Side-chain preferences of a minibinder against UPF0235 protein E6H88_04200

The target is UPF0235 protein E6H88_04200 from unclassified Chloroflexota.

Target sequence: MTAGTDKGRVSLPIRVIPRARTDAVVGAREGRLVVRVSAPPVGGAANRAAIALVAGALGLRERDVRLERGAGSRDKVLSVPASARGVLERAMK

Starting binder sequence: SREAEEIKRLLEEILREMKKKGMNTSWFGLLKKVAVQEAKRQSRRFRRKVRRLLEQWLRAARAGDADEAERVHNKLMALVIAAANQ

Modelled complex:
């Protein structure tokens, strides 16, 4: 069983590239969804931008996307509602 | 398939139109990959629903109607999410 099988939520490992020209979901590498954010990596700005980007890309509310690990690291683990599992599995392949 | 390629071409055209209008296009990489994969996997009925939504979205993007474009994006995402969970 993977860490992403909690009832109601799944884990989403991401890699955040800060100070990018634009916000974008770039793709997936080595089990992580790679996201670019224009926000600098200070004061939680990059974290908030990554949450907003993932929520928007999945059609979720921002409050449904949570940062679980890696607040100070470019490699983070978010959680999202389990309804997104199939889309995320497709995106990671 | 020809239908999956048409879906890909429509998504690329929507991207171009939304960029011209300064709309949010951060969704593109994720949605294009998943929608094309599901179009190949799913029925012709699914592909027709997707195409209809994409045409609606393209009209909204060309018109600069950001609210309608967002509504259609969310409808399409819900359809794709449901399909991917089957």
């Amino acid at each position: 069983m993977t860490a992403g099988t909690d009832k109601g939520r799944v884990s989403l490992p991401i890699r955040v590239i800060p100070r990018a020209r634009t916000d974008a979901v770039v793709g997936a590498r080595e089990g992580r969804l790679v996201v670019r954010v224009s926000a600098p990596p200070v004061g939680g700005a990059a974290n908030r931008a990554a949450i907003a980007l993932v929520a928007g890309a999945l059609g979720l509310r921002e409050r449904d996307v949570r940062l679980e690990r890696g607040a100070g690291s470019r490699d983070k683990v978010l959680s999202v509602p389990a309804s997104a599992r199939g889309v995320l599995e497709r995106a990671m392949k | 398939s020809r239908e999956a390629e048409e879906i890909k071409r429509l998504l690329e055209e929507i991207l171009r139109e939304m960029k011209k209008k300064g709309m949010n296009t951060s969704w593109f990489g994720l949605l294009k990959k998943v929608a094309v994969q599901e179009a190949k996997r799913q029925s012709r009925r699914f592909r027709r629903k997707v195409r209809r939504l994409l045409e609606q979205w393209l009209r909204a993007a060309r018109a600069g109607d950001a609210d309608e474009a967002e509504r259609v994006h969310n409808k399409l995402m819900a359809l794709v999410i449901a399909a991917a969970n089957q």

Every structure and effect on binding described here is a computed estimate, and none has been measured.

The first round changes binder valine 34 to glutamate, in helix 2, and asparagine 85 to glutamine, in helix 4. The variant is predicted to lose much of its affinity. In the starting design, Val34 rests against target Val87, Arg90 and Ala91, while Asn85 hydrogen-bonds to the backbone of target Ser83 and Gly86. The variant cannot be placed reliably on the target. Burying a charge or lengthening the amide could each be responsible, and the starting design remains the running best.

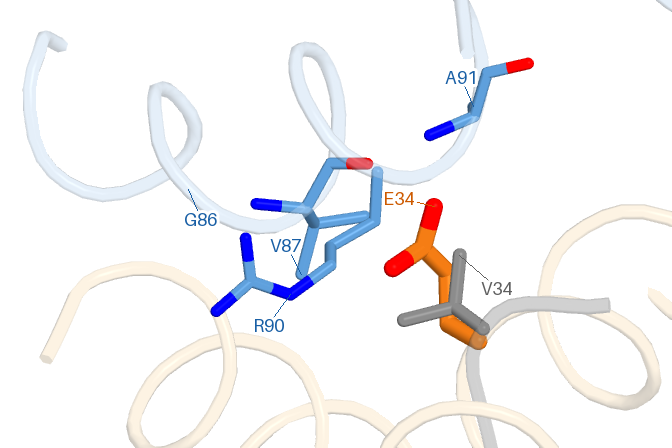
Valine 34 to glutamate, laid onto the earlier pose, with the old side chain gray, the new one orange and target Gly86, Val87, Arg90 and Ala91 blue. Dashes in these pictures mark polar contacts in a single prediction; the discussion ignores those that don't recur across predictions.

The second round pairs valine 34 to lysine with isoleucine 81 to valine, in helix 4. The predicted consequence is greatly weakened binding. Both original residues touch target Val87, and no dependable complex emerges after the edits. Lysine probably suits this nonpolar patch poorly, although the shorter side chain at 81 may also contribute.

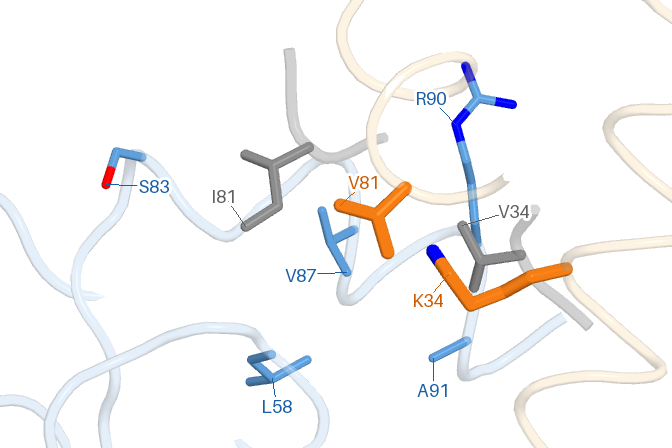
Valine 34 to lysine and isoleucine 81 to valine, with target Leu58, Val87, Arg90 and Ala91.

Carrying alanine 61 to leucine, in helix 3, the binder is expected to bind like the running best. Neither residue makes lasting contact with the target, which may explain the tolerance. A few contacts shift elsewhere to no net benefit, and the edit is not retained.

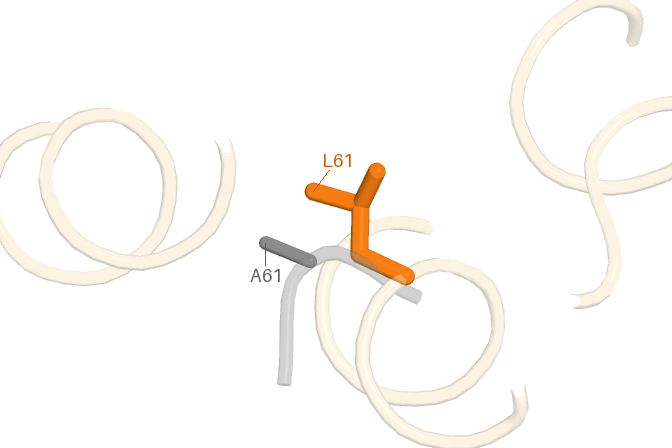
Alanine 61 to leucine, with no target residue near enough to be drawn.

If isoleucine 81 to leucine and asparagine 85 to histidine are applied together, predicted binding falls sharply. The original residues contact target Val87 and the backbone of Ser83 and Gly86, respectively, whereas the variant's position is uncertain. A histidine ring may be unable to reproduce the amide's hydrogen bonds, but this round alone cannot separate the edits.

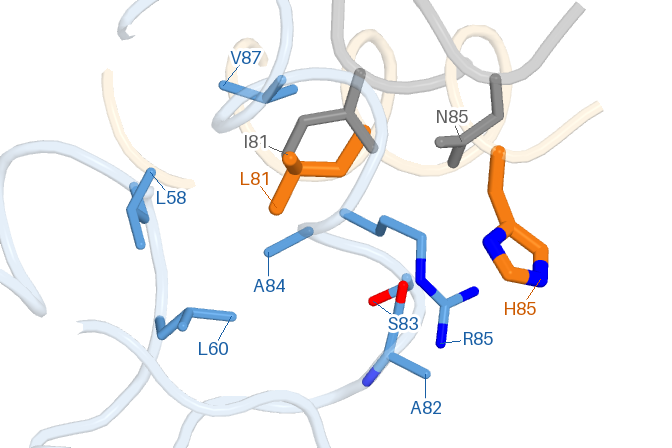
Isoleucine 81 to leucine and asparagine 85 to histidine, with target Leu58, Ser83, Ala84 and Val87.

The modelled complex suggests that lysine 33 to asparagine, in helix 2, leaves binding essentially unchanged. Binder Lys33 lies against target Ala91 and hydrogen-bonds to the backbone of Ala91 and Lys93, while the shorter asparagine only grazes Arg90 and Ala91. Those bonds seem to add little, perhaps because water can replace them. The running best keeps its lysine.

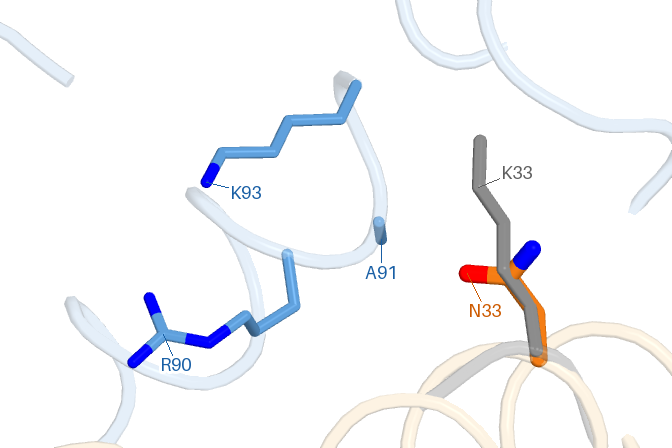
Lysine 33 to asparagine, with target Arg90, Ala91 and Lys93.

As for isoleucine 81 to leucine alone, the binder ends up with about the same predicted affinity. Leucine keeps the contact with target Val87 and adds Ala84, without enough benefit to be adopted. Its neutrality points to histidine 85 as the likelier cause of the loss in the fourth round.

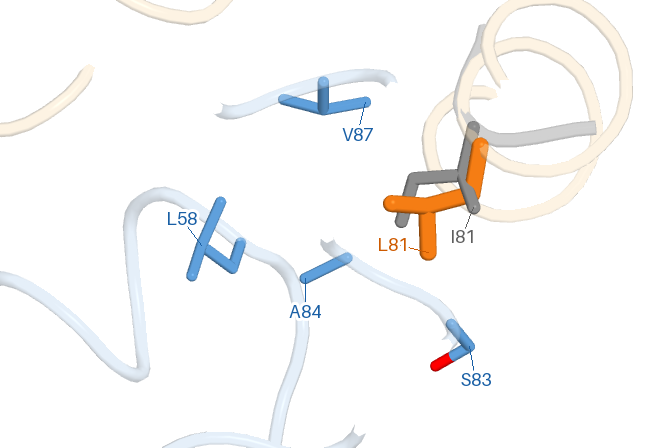
Isoleucine 81 to leucine, with target Leu58, Ser83, Ala84 and Val87.

The isoleucine 81 to methionine variant is predicted to gain affinity. Where isoleucine meets only target Val87, methionine also reaches Ser83 and Ala84. Elsewhere, binder Ser26 and Trp27 gain contacts and Leu30 loses some, but the same shifts accompany the neutral leucine edit. The advantage therefore probably comes from a longer, unbranched side chain that adapts to this surface. This variant becomes the running best.

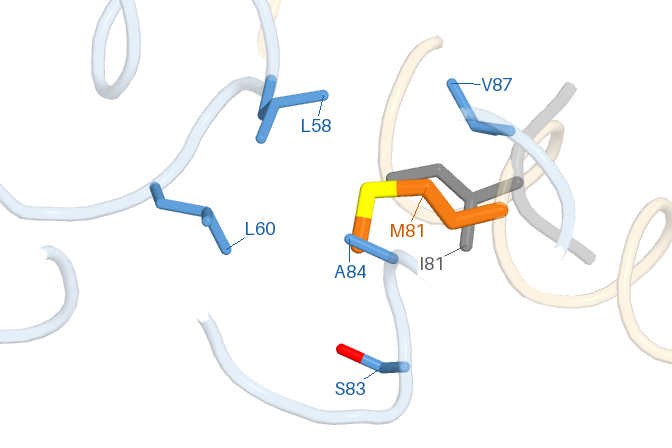
Isoleucine 81 to methionine, with target Leu58, Ser83, Ala84 and Val87.

The next round combines alanine 84 to tyrosine and asparagine 85 to aspartate, both in helix 4. The computed consequence is much weaker binding. Tyrosine preserves the contacts with target Gly86 and Val87, still has a hydrogen bond to Arg90 and now leans against it. Aspartate, however, holds no stable contact, and binder Met81 trades target Val87 for Leu58. A carboxylate cannot donate hydrogen bonds to backbone carbonyls, which could explain the loss, though the bulk of tyrosine may share the blame.

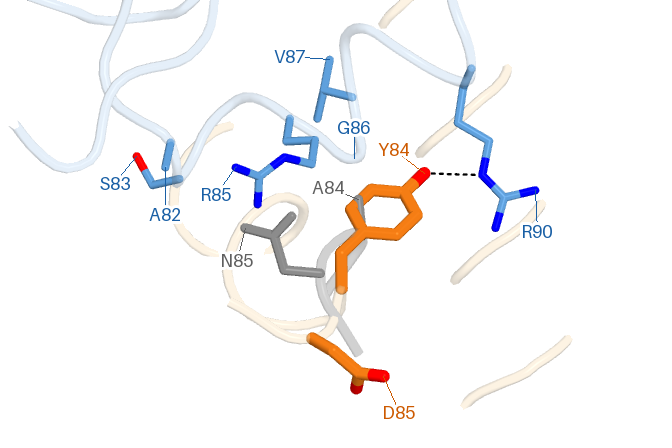
Alanine 84 to tyrosine and asparagine 85 to aspartate, with target Ser83, Gly86, Val87 and Arg90.

Carrying valine 34 to phenylalanine, the binder is predicted to bind far worse than the running best. Valine sits against target Val87, and the aromatic variant has no well-defined binding mode. Hydrophobicity alone appears insufficient here, since the ring is probably too large for the space.

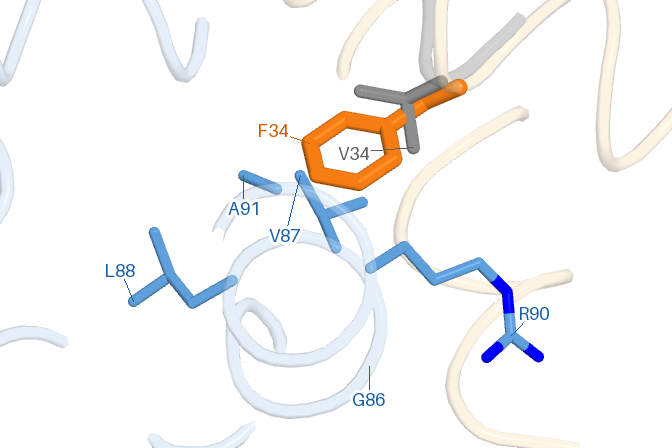
Valine 34 to phenylalanine, laid onto the earlier pose, with target Val87, Leu88, Arg90 and Ala91.

If glutamine 37 to methionine, in helix 2, and leucine 54 to glycine, in helix 3, are applied, predicted binding goes up. Glutamine only brushes target Arg90, whereas methionine settles against it, plausibly along the nonpolar stem of the arginine. Position 54 has no persistent target contact before or after, but an indirect effect cannot be excluded. Both edits enter the running best alongside Met81.

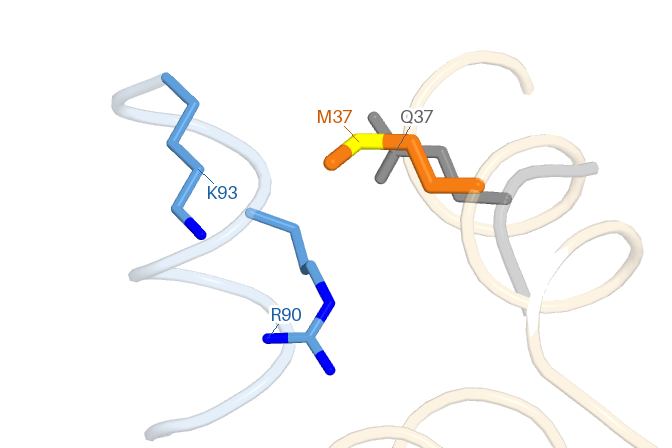
Glutamine 37 to methionine, with target Arg90 and Lys93.

The modelled complex suggests that leucine 30 to isoleucine, in helix 2, loosens binding. The side chain stays on target Val25 but exchanges target Ala91 for Leu33. Because the two residues are equal in size, the cost may lie in shape, as branching next to the backbone alters packing and is less favorable in a helix.

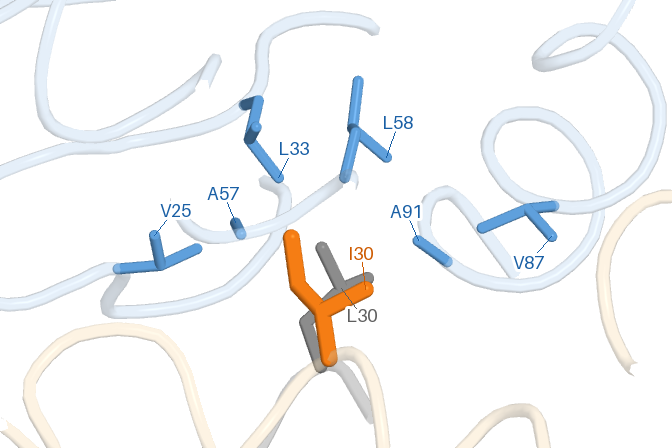
Leucine 30 to isoleucine, with target Val25, Leu33 and Ala91.

As for glutamate 70 to lysine, in helix 4, the binder ends up binding better in the prediction. Glutamate has no consistent partner on the target, while lysine hydrogen-bonds to the backbone of target Gly56. Its long chain ends in a donor suited to a carbonyl oxygen, which glutamate cannot offer. Although binder Leu30 loses touch with target Ala91, the edit joins the running best.

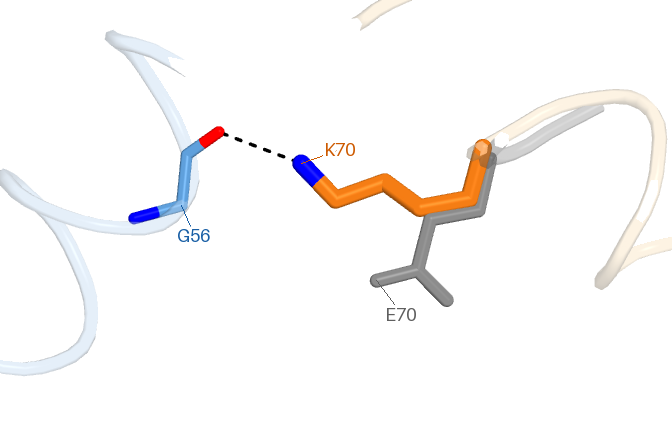
Glutamate 70 to lysine, with target Gly56.

The lysine 70 to asparagine variant is expected to lose a great deal of affinity. The bond to target Gly56 disappears, as does one from binder His73 to the backbone of target Ala57, and the return of binder Leu30 to target Ala91 does not compensate. Asparagine can donate hydrogen bonds, so reach, and possibly positive charge, seems to matter too.

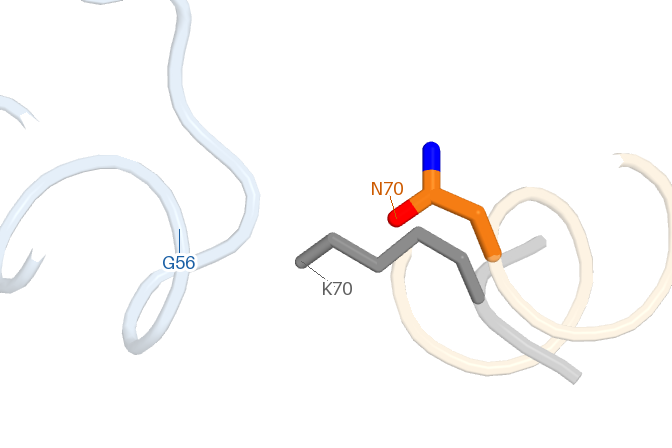
Lysine 70 to asparagine, with target Gly56.

For valine 80 to arginine, in helix 4, the predicted consequence is severely weakened binding. Valine makes only glancing contact with target Val87, yet the variant yields no trustworthy complex. So slight a contact does not explain the result. There may simply be no room for a large charged group beside the nonpolar patch.

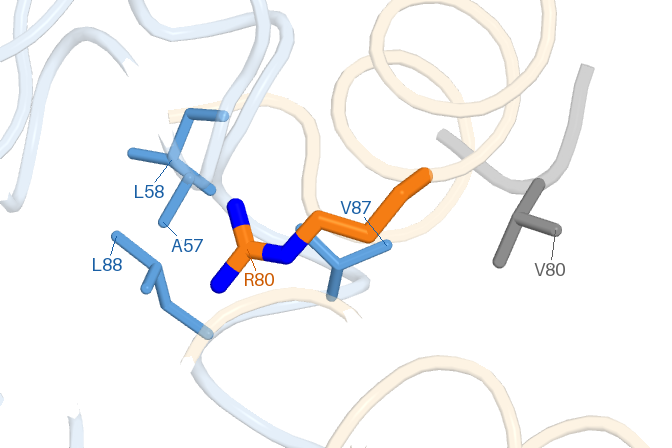
Valine 80 to arginine, laid onto the earlier pose, with target Ala57, Leu58, Val87 and Leu88.

Carrying asparagine 85 to phenylalanine, the binder is computed to bind far worse than the running best. The ring cannot make asparagine's hydrogen bonds to target Ser83 and Gly86, and the placement of the binder becomes uncertain. This single edit supports what the paired edits imply, that a small amide is hard to replace here.

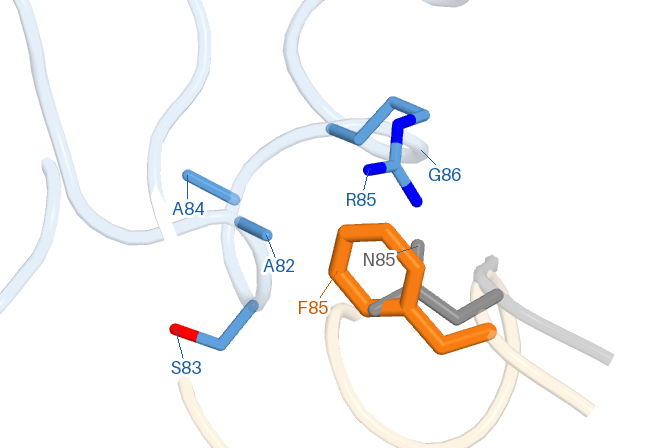
Asparagine 85 to phenylalanine, laid onto the earlier pose, with target Ser83, Ala84, Arg85 and Gly86.

If methionine 37 to glutamate is applied, predicted binding stays flat. Methionine lies along target Arg90 and Lys93, whereas glutamate scarcely reaches Arg90 and forms no salt bridge. Binder Lys33 also loses its hydrogen bond to target Ala91. General attraction to these basic residues may offset the lost packing, or that packing may be worth little. Methionine stays.

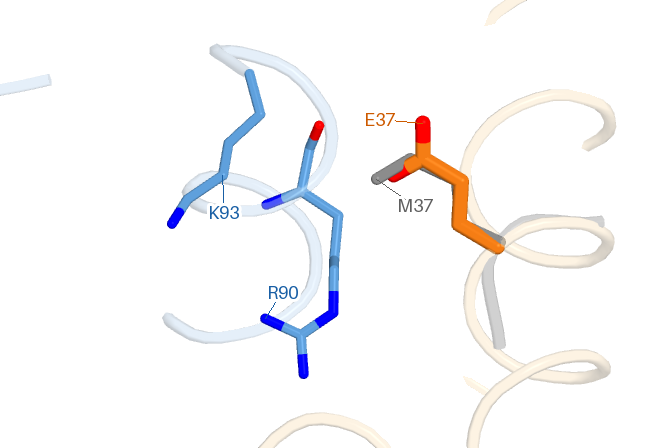
Methionine 37 to glutamate, with target Arg90 and Lys93.

The modelled complex suggests that leucine 30 to methionine with methionine 81 to glutamine greatly loosens binding. Binder Met30 keeps target Val25 and adds Ala57, Leu58 and Ala91. Binder Gln81 still touches target Val87 but gives up packing against Leu58 and Ala84 for a hydrogen bond to the Leu58 backbone, and binder His73 loses its bond to target Ala57. A polar amide in nonpolar surroundings is a plausible cause, though neither edit is tested alone.

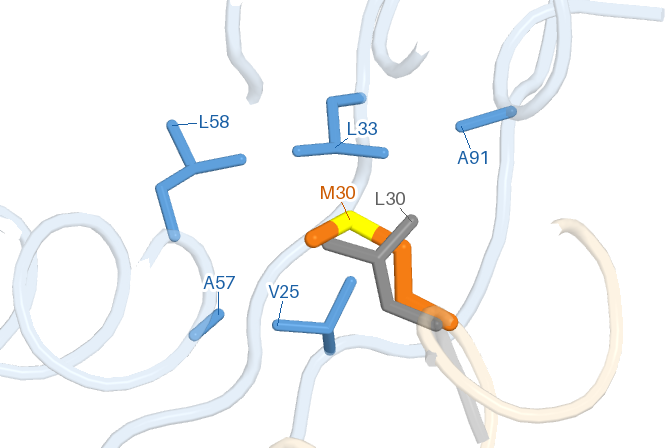
Leucine 30 to methionine, with target Val25, Ala57, Leu58 and Ala91.

The best design overall carries isoleucine 81 to methionine, glutamine 37 to methionine, leucine 54 to glycine and glutamate 70 to lysine, and is predicted to bind far better than the start.

Final binder sequence: SREAEEIKRLLEEILREMKKKGMNTSWFGLLKKVAVMEAKRQSRRFRRKVRRLGEQWLRAARAGDADEAKRVHNKLMALVMAAANQ

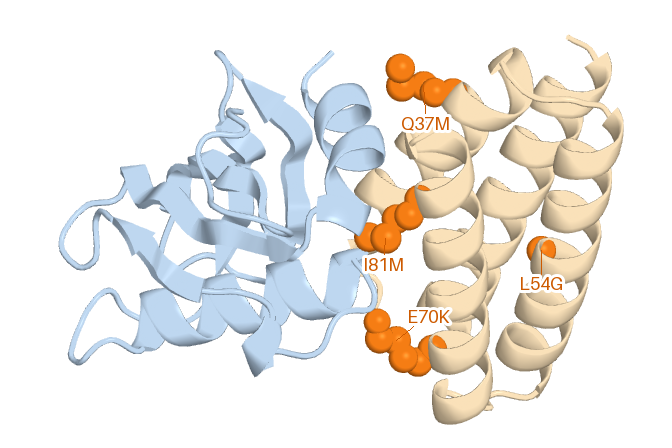
The whole final complex, with the target pale blue, the binder pale orange and the side chains that differ from the start as orange spheres.

The predictions favor a binder that covers the nonpolar surface around target Val87, Leu58 and Val25 with well-fitted side chains: a small valine at 34, a flexible methionine at 81 and leucine rather than isoleucine at 30. Around this core they favor hydrogen-bond donors of the appropriate length for the target backbone, with binder Lys70 reaching Gly56 and binder Asn85 engaging Ser83 and Gly86. Hydrogen bonds from binder Ser26 and His73 to target Val25 and Ala57, and a salt bridge from binder Glu38 to target Arg90, also appear in the modelled interface, although no edit tests them directly.

Binder positions 33, 37 and 61 tolerate the replacements tried. The predictions argue against bulk or, probably, charge at 34, arginine at 80, a short or acidic residue at 70, replacing asparagine at 85 and, more tentatively, a polar side chain at 81.